# A nanobody on the helical face of an anti-sigma factor antagonist

The surface we are covering is mostly helical, with hydrophobic side chains bordered by polar and positively charged ones. It belongs to an anti-sigma factor antagonist from Pseudomonadota, and our binder is a nanobody.

The target: MDIQLRDANGATIVAVAGKLDALTAADYEKAMKALFADGKTRCVVDFSELTYISSAGLRVLLAAAKQNKAAGGRTVFAGVKGNVLSVIEMTGFTSILSLHDTVDAALGAM

The starting binder: EVQLVESGGGLVQAGGSLRLSCVASGISLSDDIFAWYRQPPGNERDWVATILDDDTLFADSVKGRFTVSRDNAKNTLYLQMNSLEPEDTATYYCWDIDNNIWGQGTLVTVSS

Predicted structure:
Amino acid sequence: MDIQLRDANGATIVAVAGKLDALTAADYEKAMKALFADGKTRCVVDFSELTYISSAGLRVLLAAAKQNKAAGGRTVFAGVKGNVLSVIEMTGFTSILSLHDTVDAALGAM
Amino acid sequence: EVQLVESGGGLVQAGGSLRLSCVASGISLSDDIFAWYRQPPGNERDWVATILDDDTLFADSVKGRFTVSRDNAKNTLYLQMNSLEPEDTATYYCWDIDNNIWGQGTLVTVSS
């Protein structure tokens, strides 16, 4: 799993590539907590290069989003597709996640 | 091997209650995310609820009437269904997302 950060329009774009599972969930959680500690609480998580998510991945994804919200921040998601989208839909996570087709659309919803 | 076995279905009158069980073997409930689905007669499976640690997500059609709980010592997930309506008639399934495994289902019939 690879995580790349960039700034755009006062938000931080977190581009995640590869798989978010039991082996990589801790890395995602650590990266997000570091952003929050640095005051970067307007986050667009770009999943356009994410190919797989497991239960462990969903747990840390939700936990980080909740932590950010509790701190007054906002987390939105972009580019969710394929198997990852199917998992998010089938688990009902579409009811609690802000999903957008593209990073530009997600930035507009901030 | 991973298995899920639902039970607790039956015939109940409208306004009544039932508690369904899903017993997992071959995995721990704390390792994966589990969901309840239901399939009304002649229809596709519909999402009902997902349990994730201390959080529970519900479909709008069952909010306020259904709750989910678990007993980790028994490796069992529960669906408590209250204020049942005829529209709740379905075969209820539990689902393990990581293994993509479904139970055999348990039939709930709500009579008017």

Numbering is sequential along each chain, without an antibody scheme. All structures and outcomes here are computed predictions rather than measurements.

At the start, the binder's CDR1 backbone hydrogen-bonds to the target's Ser55 and Arg59. CDR2 covers the target's Leu62, Phe93 and Ile96 and forms salt bridges with Arg59 and Lys66. CDR3 meets the target's Ser55, Val87, Met90 and Thr91, and the framework also reaches the stretch from Met90 to Gly92. Each trial mutates the running best, initially this design.

## The polar borders

We begin in CDR2 with D53G and D55F. This variant is predicted to bind about as well as the running best, so we keep neither mutation. The binder loses its salt bridges to the target's Arg59 and Lys66, while its new Phe55 rests against the target's Phe93 and Ile96. Added hydrophobic contact may offset the lost charge pairs.

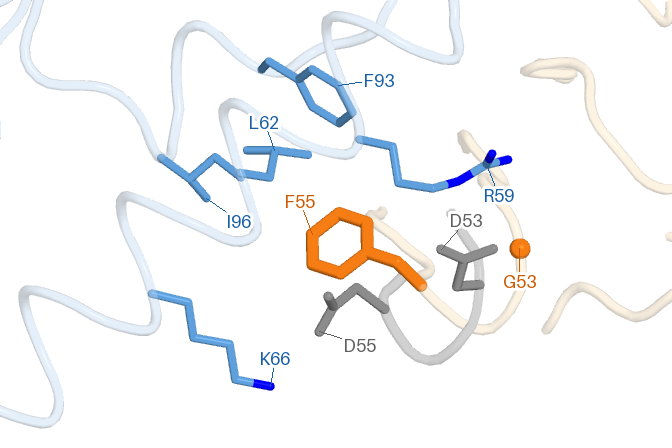
D55F and D53G near the target's Arg59, Lys66 and Phe93, with old side chains gray, new ones orange and target residues blue. Throughout, dashed lines are the polar contacts of just the one model drawn; the text follows the consensus of the predictions, so the two can differ.

Next come S30D in CDR1 and D98Y in CDR3, and the binder is now predicted to bind less readily. Position 30 only grazes the target's Arg59 either way. The binder's Asp98 hydrogen-bonds to both backbone and side chain of the target's Ser55; tyrosine instead bonds to the target's Ile53 backbone and lies against Ser54, Ser55 and Val87. CDR1 also loses backbone bonds, so the larger ring may unsettle its neighbors.

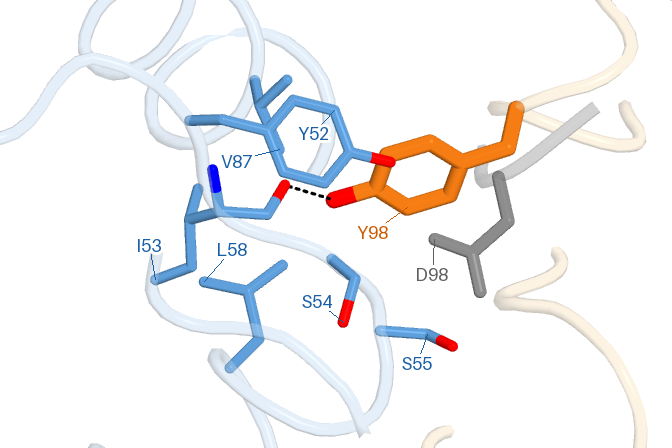
D98Y beside the target's Ile53, Ser54, Ser55 and Val87.

## The hydrophobic center and its neighbors

With D31Y, L57M, F58Y and I97S, the binder's modelled hold is stronger, and this becomes the running best. In CDR3, Ser97 trades isoleucine's contact with the target's Val87 and Thr91 for a hydrogen bond to Ser55. The binder's Tyr31 and Met57 keep their predecessors' contacts, its Tyr58 makes no lasting one, and its Ile33 now reaches the target's Thr91 and Phe93. We cannot divide the credit among these mutations.

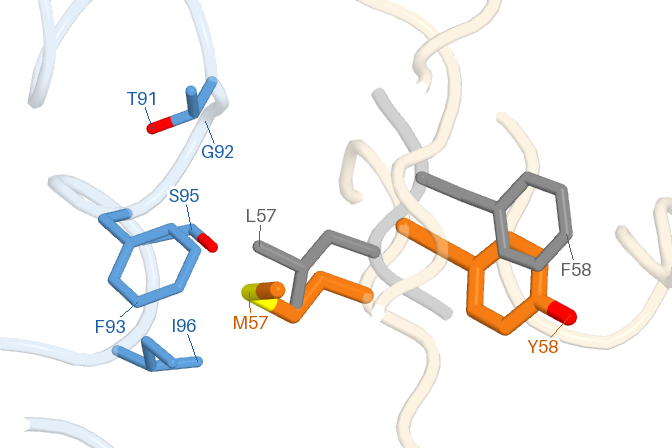
L57M and F58Y with the target's Thr91, Phe93 and Ile96.

Should the binder carry T50Q and M57I, both in CDR2, its affinity is expected to fall sharply. Ile57 covers the target's Phe93 and Ile96 as methionine does. Gln50, however, loses threonine's hydrogen bond to the target's Thr91 backbone, despite touching Thr91 and Phe93. Glutamine may be too long to make that bond.

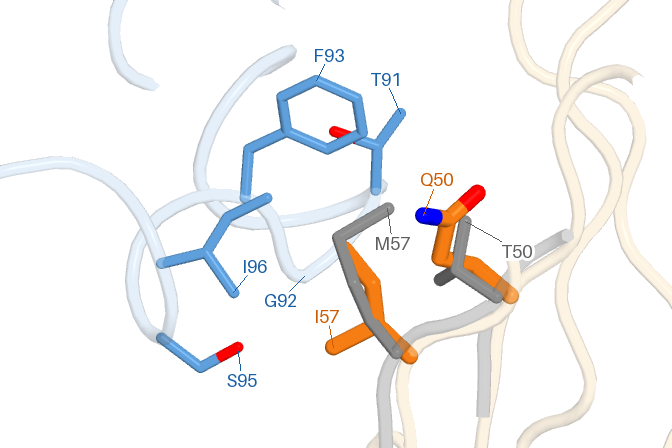
M57I and T50Q near the target's Thr91, Phe93 and Ile96.

The variant with L52V in CDR2 and W95Q in CDR3 is expected to bind far less avidly than the running best. Beforehand, the binder's Leu52 lies against the target's Arg59 and Phe93, and its Trp95 against Met90 and Thr91. Both mutations remove hydrophobic surface, but the variant has no reliable placement from which to read new contacts.

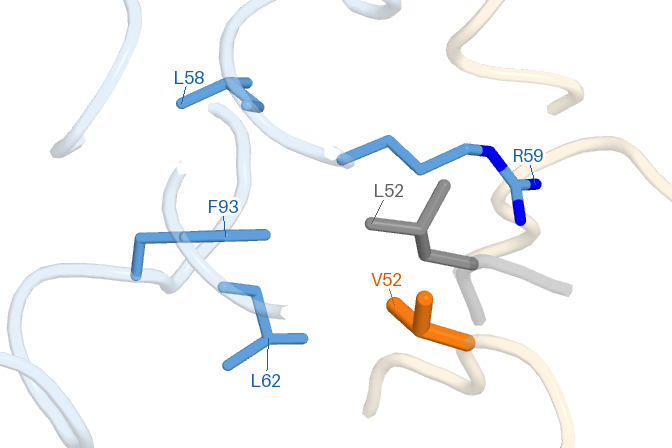
L52V among the target's Leu58, Arg59, Leu62 and Phe93.

## Around the target's Ser55, Arg59 and Thr91

Now take D32G, D53F, S97A and D98N: the binder is predicted to bind less readily. Its Phe53 still touches the target's Arg59 but cannot form a salt bridge, and Gly32, like the aspartate it replaces, makes little contact. Ala97 and Asn98 give up their positions' hydrogen bonds to the target's Ser55, and CDR1 loses backbone bonds too. The combined polar losses plausibly explain the decline.

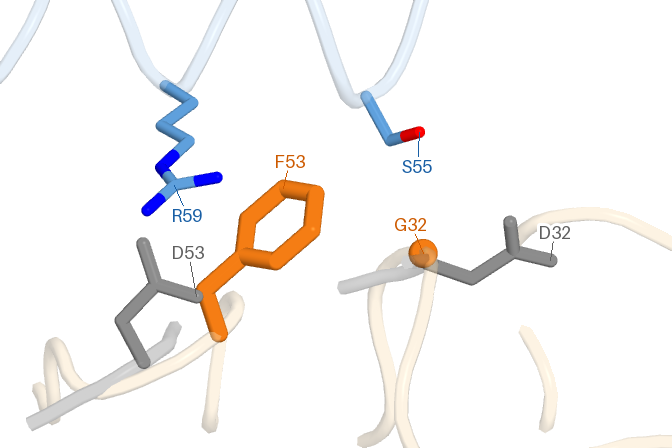
D53F and D32G beside the target's Ser55 and Arg59.

In the variant with T50S and D53A, the computed hold is weaker. The binder's Ser50 keeps the bond to the target's Thr91 backbone but, lacking threonine's methyl group, no longer nestles against that residue. Ala53 loses the salt bridge to the target's Arg59. Either could matter, though the first trial shows that this bridge can go without a net cost in some settings.

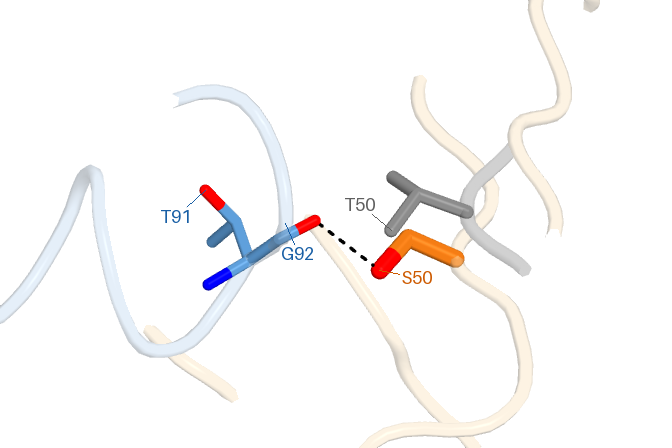
T50S next to the target's Thr91 and Gly92.

Give the binder Y31S, D32P, D98Y and N100I, and its predicted affinity drops steeply. No dependable pose emerges. In the running best, positions 32 and 100 only brush the target, while Tyr31 bonds through its backbone to the target's Arg59 and Asp98 bonds to Ser55. Proline might distort CDR1 just as the Asp98 bonds are removed.

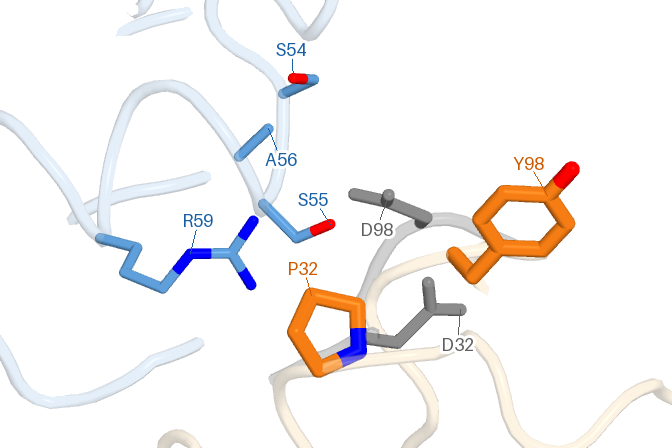
D32P and D98Y near the target's Ser54, Ser55 and Arg59.

## The target's Phe93 and the helix beside it

The variant with L52V and M57L is predicted to bind more avidly, and we carry both forward. The binder's Val52 contacts the target's Leu62 and Phe93, where leucine contacted Arg59 and Phe93, so the shorter side chain may suit this hydrophobic patch. Leu57 keeps methionine's partners, and the binder's Asp32 gains a backbone bond to the target's Arg59. Since valine is accepted here, W95Q becomes the likelier cause of the earlier collapse.

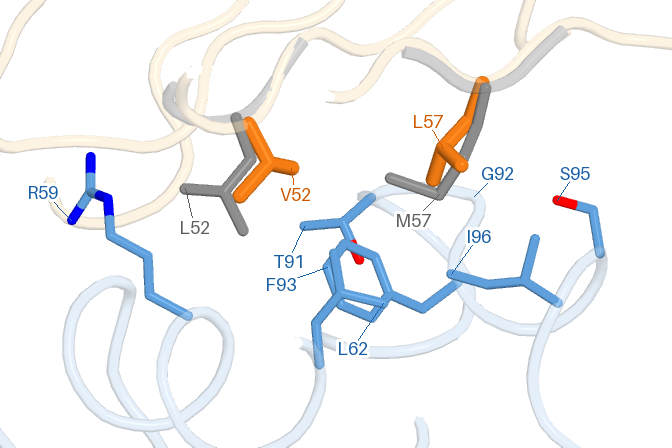
M57L and L52V with the target's Leu62, Phe93 and Ile96.

We add Y31D, D32S, V52I and S97I, and the binder is expected to bind less readily. Its positions 30 to 32 lose their backbone bonds to the target's Arg59. Ile52 shifts from the target's Leu62 toward Arg59 while keeping Phe93, and Ile97 exchanges the bond to Ser55 for contact with Thr91. The extra bulk could be displacing CDR1.

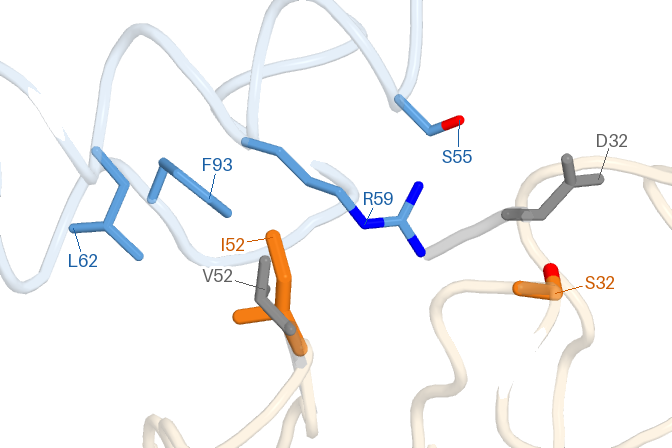
V52I and D32S near the target's Ser55, Arg59, Leu62 and Phe93.

With Y31F and S97Y, the modelled hold is essentially unchanged, and the running best stays. Phe31 keeps the backbone bond to the target's Arg59, which needs no side-chain hydroxyl. Tyr97 gives up serine's bond to the target's Ser55, but bonds to the Ile53 backbone and spreads over Ser55, Leu58, Val87 and Thr91. Other CDR1 backbone bonds disappear, perhaps cancelling that gain.

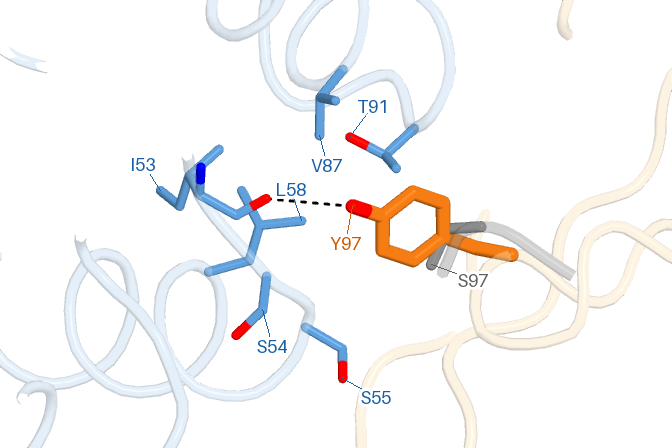
S97Y among the target's Ile53, Ser55, Leu58, Val87 and Thr91.

## CDR3 and the facing loops

Should the binder carry D98Y and N100R, its affinity is predicted to fall a long way. Arg100 reaches the target's Val87, where asparagine only skimmed Met90, but Tyr98 hardly meets the target's Ser55 and makes none of aspartate's hydrogen bonds. CDR1 also lets go of its backbone bonds to the target's Arg59. The new contact appears a poor substitute.

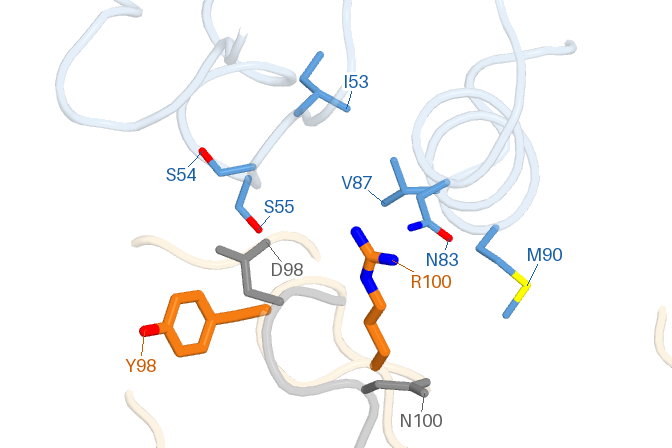
D98Y and N100R near the target's Ser55, Val87 and Met90.

The variant with V52I and D98K is expected to bind much less avidly. Ile52 keeps the target's Leu62 and Phe93 and adds Arg59, whereas Lys98 finds no stable partner. A long, positive side chain seems unable to replace the short hydrogen-bond acceptor at the target's Ser55, although the isoleucine may share the blame.

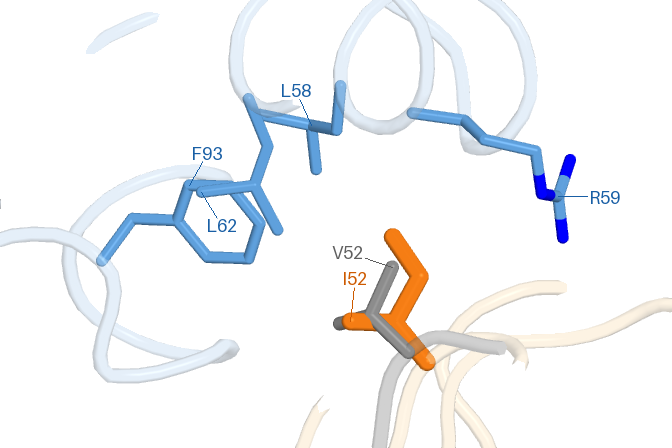
V52I among the target's Leu58, Arg59, Leu62 and Phe93.

Bring in T50D, D55E, S97L and D98Y, and the binder is predicted to bind far less readily. The original side chains bond to the target's Thr91 backbone, Lys66 and Ser55. Burying a charge at the binder's position 50 could be costly, but with no trustworthy pose the cause stays open.

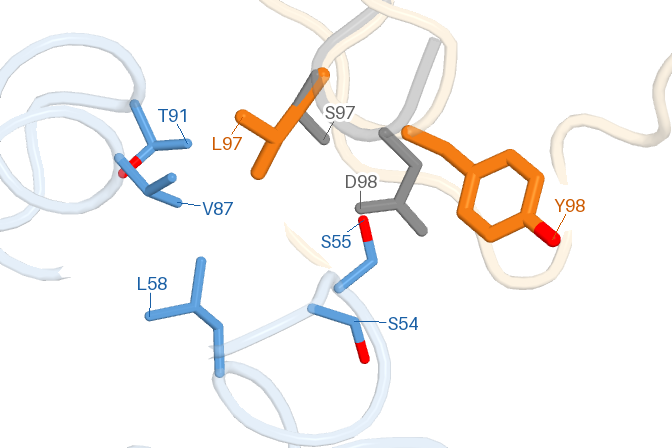
S97L and D98Y, laid onto the earlier design's pose, near the target's Ser55, Val87 and Thr91.

In the variant with I33E and W95H, the expected hold is much weaker, again without a settled pose. The binder's Ile33 normally spans the target's Ser55, Leu58, Thr91 and Phe93, and its Trp95 covers Met90 and Thr91. A charged glutamate and a smaller, more polar ring probably suit this largely hydrophobic surface poorly.

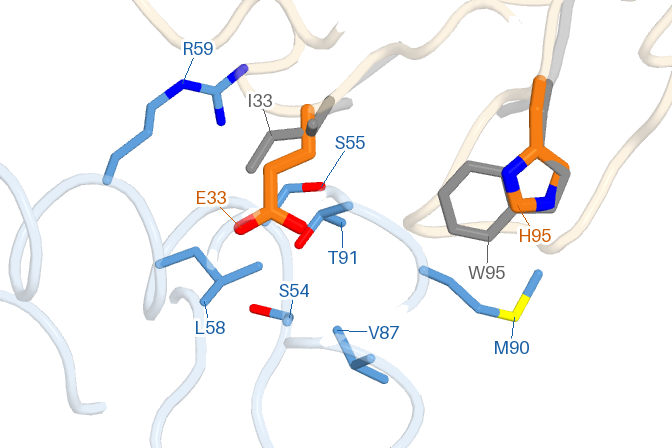
I33E and W95H, laid onto the earlier design's pose, near the target's Leu58, Met90 and Thr91.

## The target's Arg59 and Lys66

With Y31D and D32S alone, predicted affinity rises, and both mutations join the running best. Ser32 keeps the backbone bond to the target's Arg59, while Asp31 loses its own. The binder's Ile33 and Ser97 also lose bonds to the target's Ser55, so the contacts do not explain the gain. This pair fared worse alongside V52I and S97I, which points to one or both of those as the earlier problem.

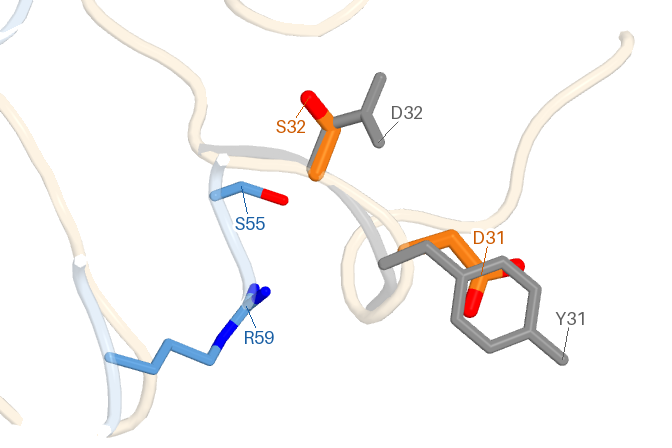
D32S and Y31D beside the target's Ser55 and Arg59.

The variant with D55H and D98Y is predicted to bind far less avidly than the running best. The binder's His55 stays against the target's Leu62 and Lys66, with a hydrogen bond replacing the salt bridge to Lys66. Tyr98 again loses aspartate's bonds to the target's Ser55. That recurring loss is the stronger suspect, though it is not isolated here.

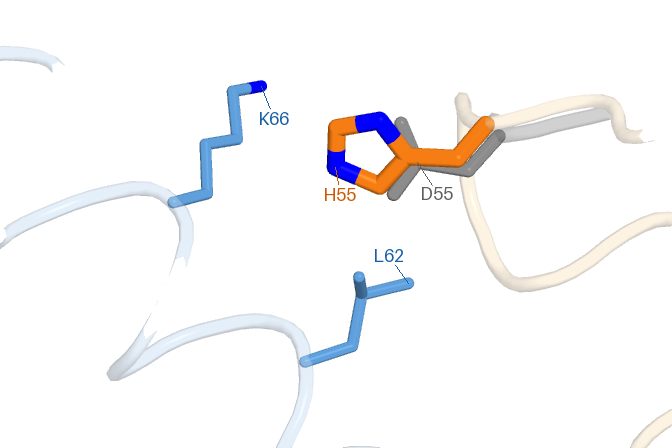
D55H next to the target's Leu62 and Lys66.

## What this surface asks of a binder

The overall best design differs from the start by D32S, L52V, F58Y and I97S, with positions 31 and 57 back at their original residues. It has a confidently modelled interface and is predicted to bind far better than the start.

Its sequence: EVQLVESGGGLVQAGGSLRLSCVASGISLSDSIFAWYRQPPGNERDWVATIVDDDTLYADSVKGRFTVSRDNAKNTLYLQMNSLEPEDTATYYCWDSDNNIWGQGTLVTVSS

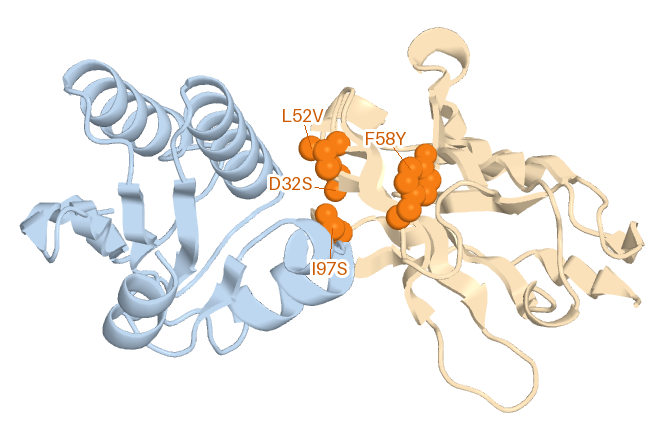
The final complex, with the target pale blue, the binder pale orange and side chains that differ from the start as orange spheres.

The predictions favor a hydrophobic center: the binder's Ile33, a compact Val52 and Leu57 around the target's Phe93, and Trp95 over the target's Met90 and Thr91. In the framework, Trp47 adds packing and Tyr37 bonds to the target's Met90 backbone, though neither is tested by mutation. The binder's Thr50 offers both a short hydroxyl and a methyl group to the target's Thr91.

At the borders, they favor aspartate at the binder's position 98, facing the target's Ser55. Every variant replacing it fares worse, although each carries other mutations too. The CDR1 backbone should meet the target's Arg59. The binder's Asp53 and Asp55 complement the target's Arg59 and Lys66, but appear negotiable when hydrophobic contact takes their place.

The predictions argue against polar replacements for the binder's Ile33 and Trp95, against bulky or positive side chains at its position 98 and, more tentatively, against isoleucine at 52 or any change at 50.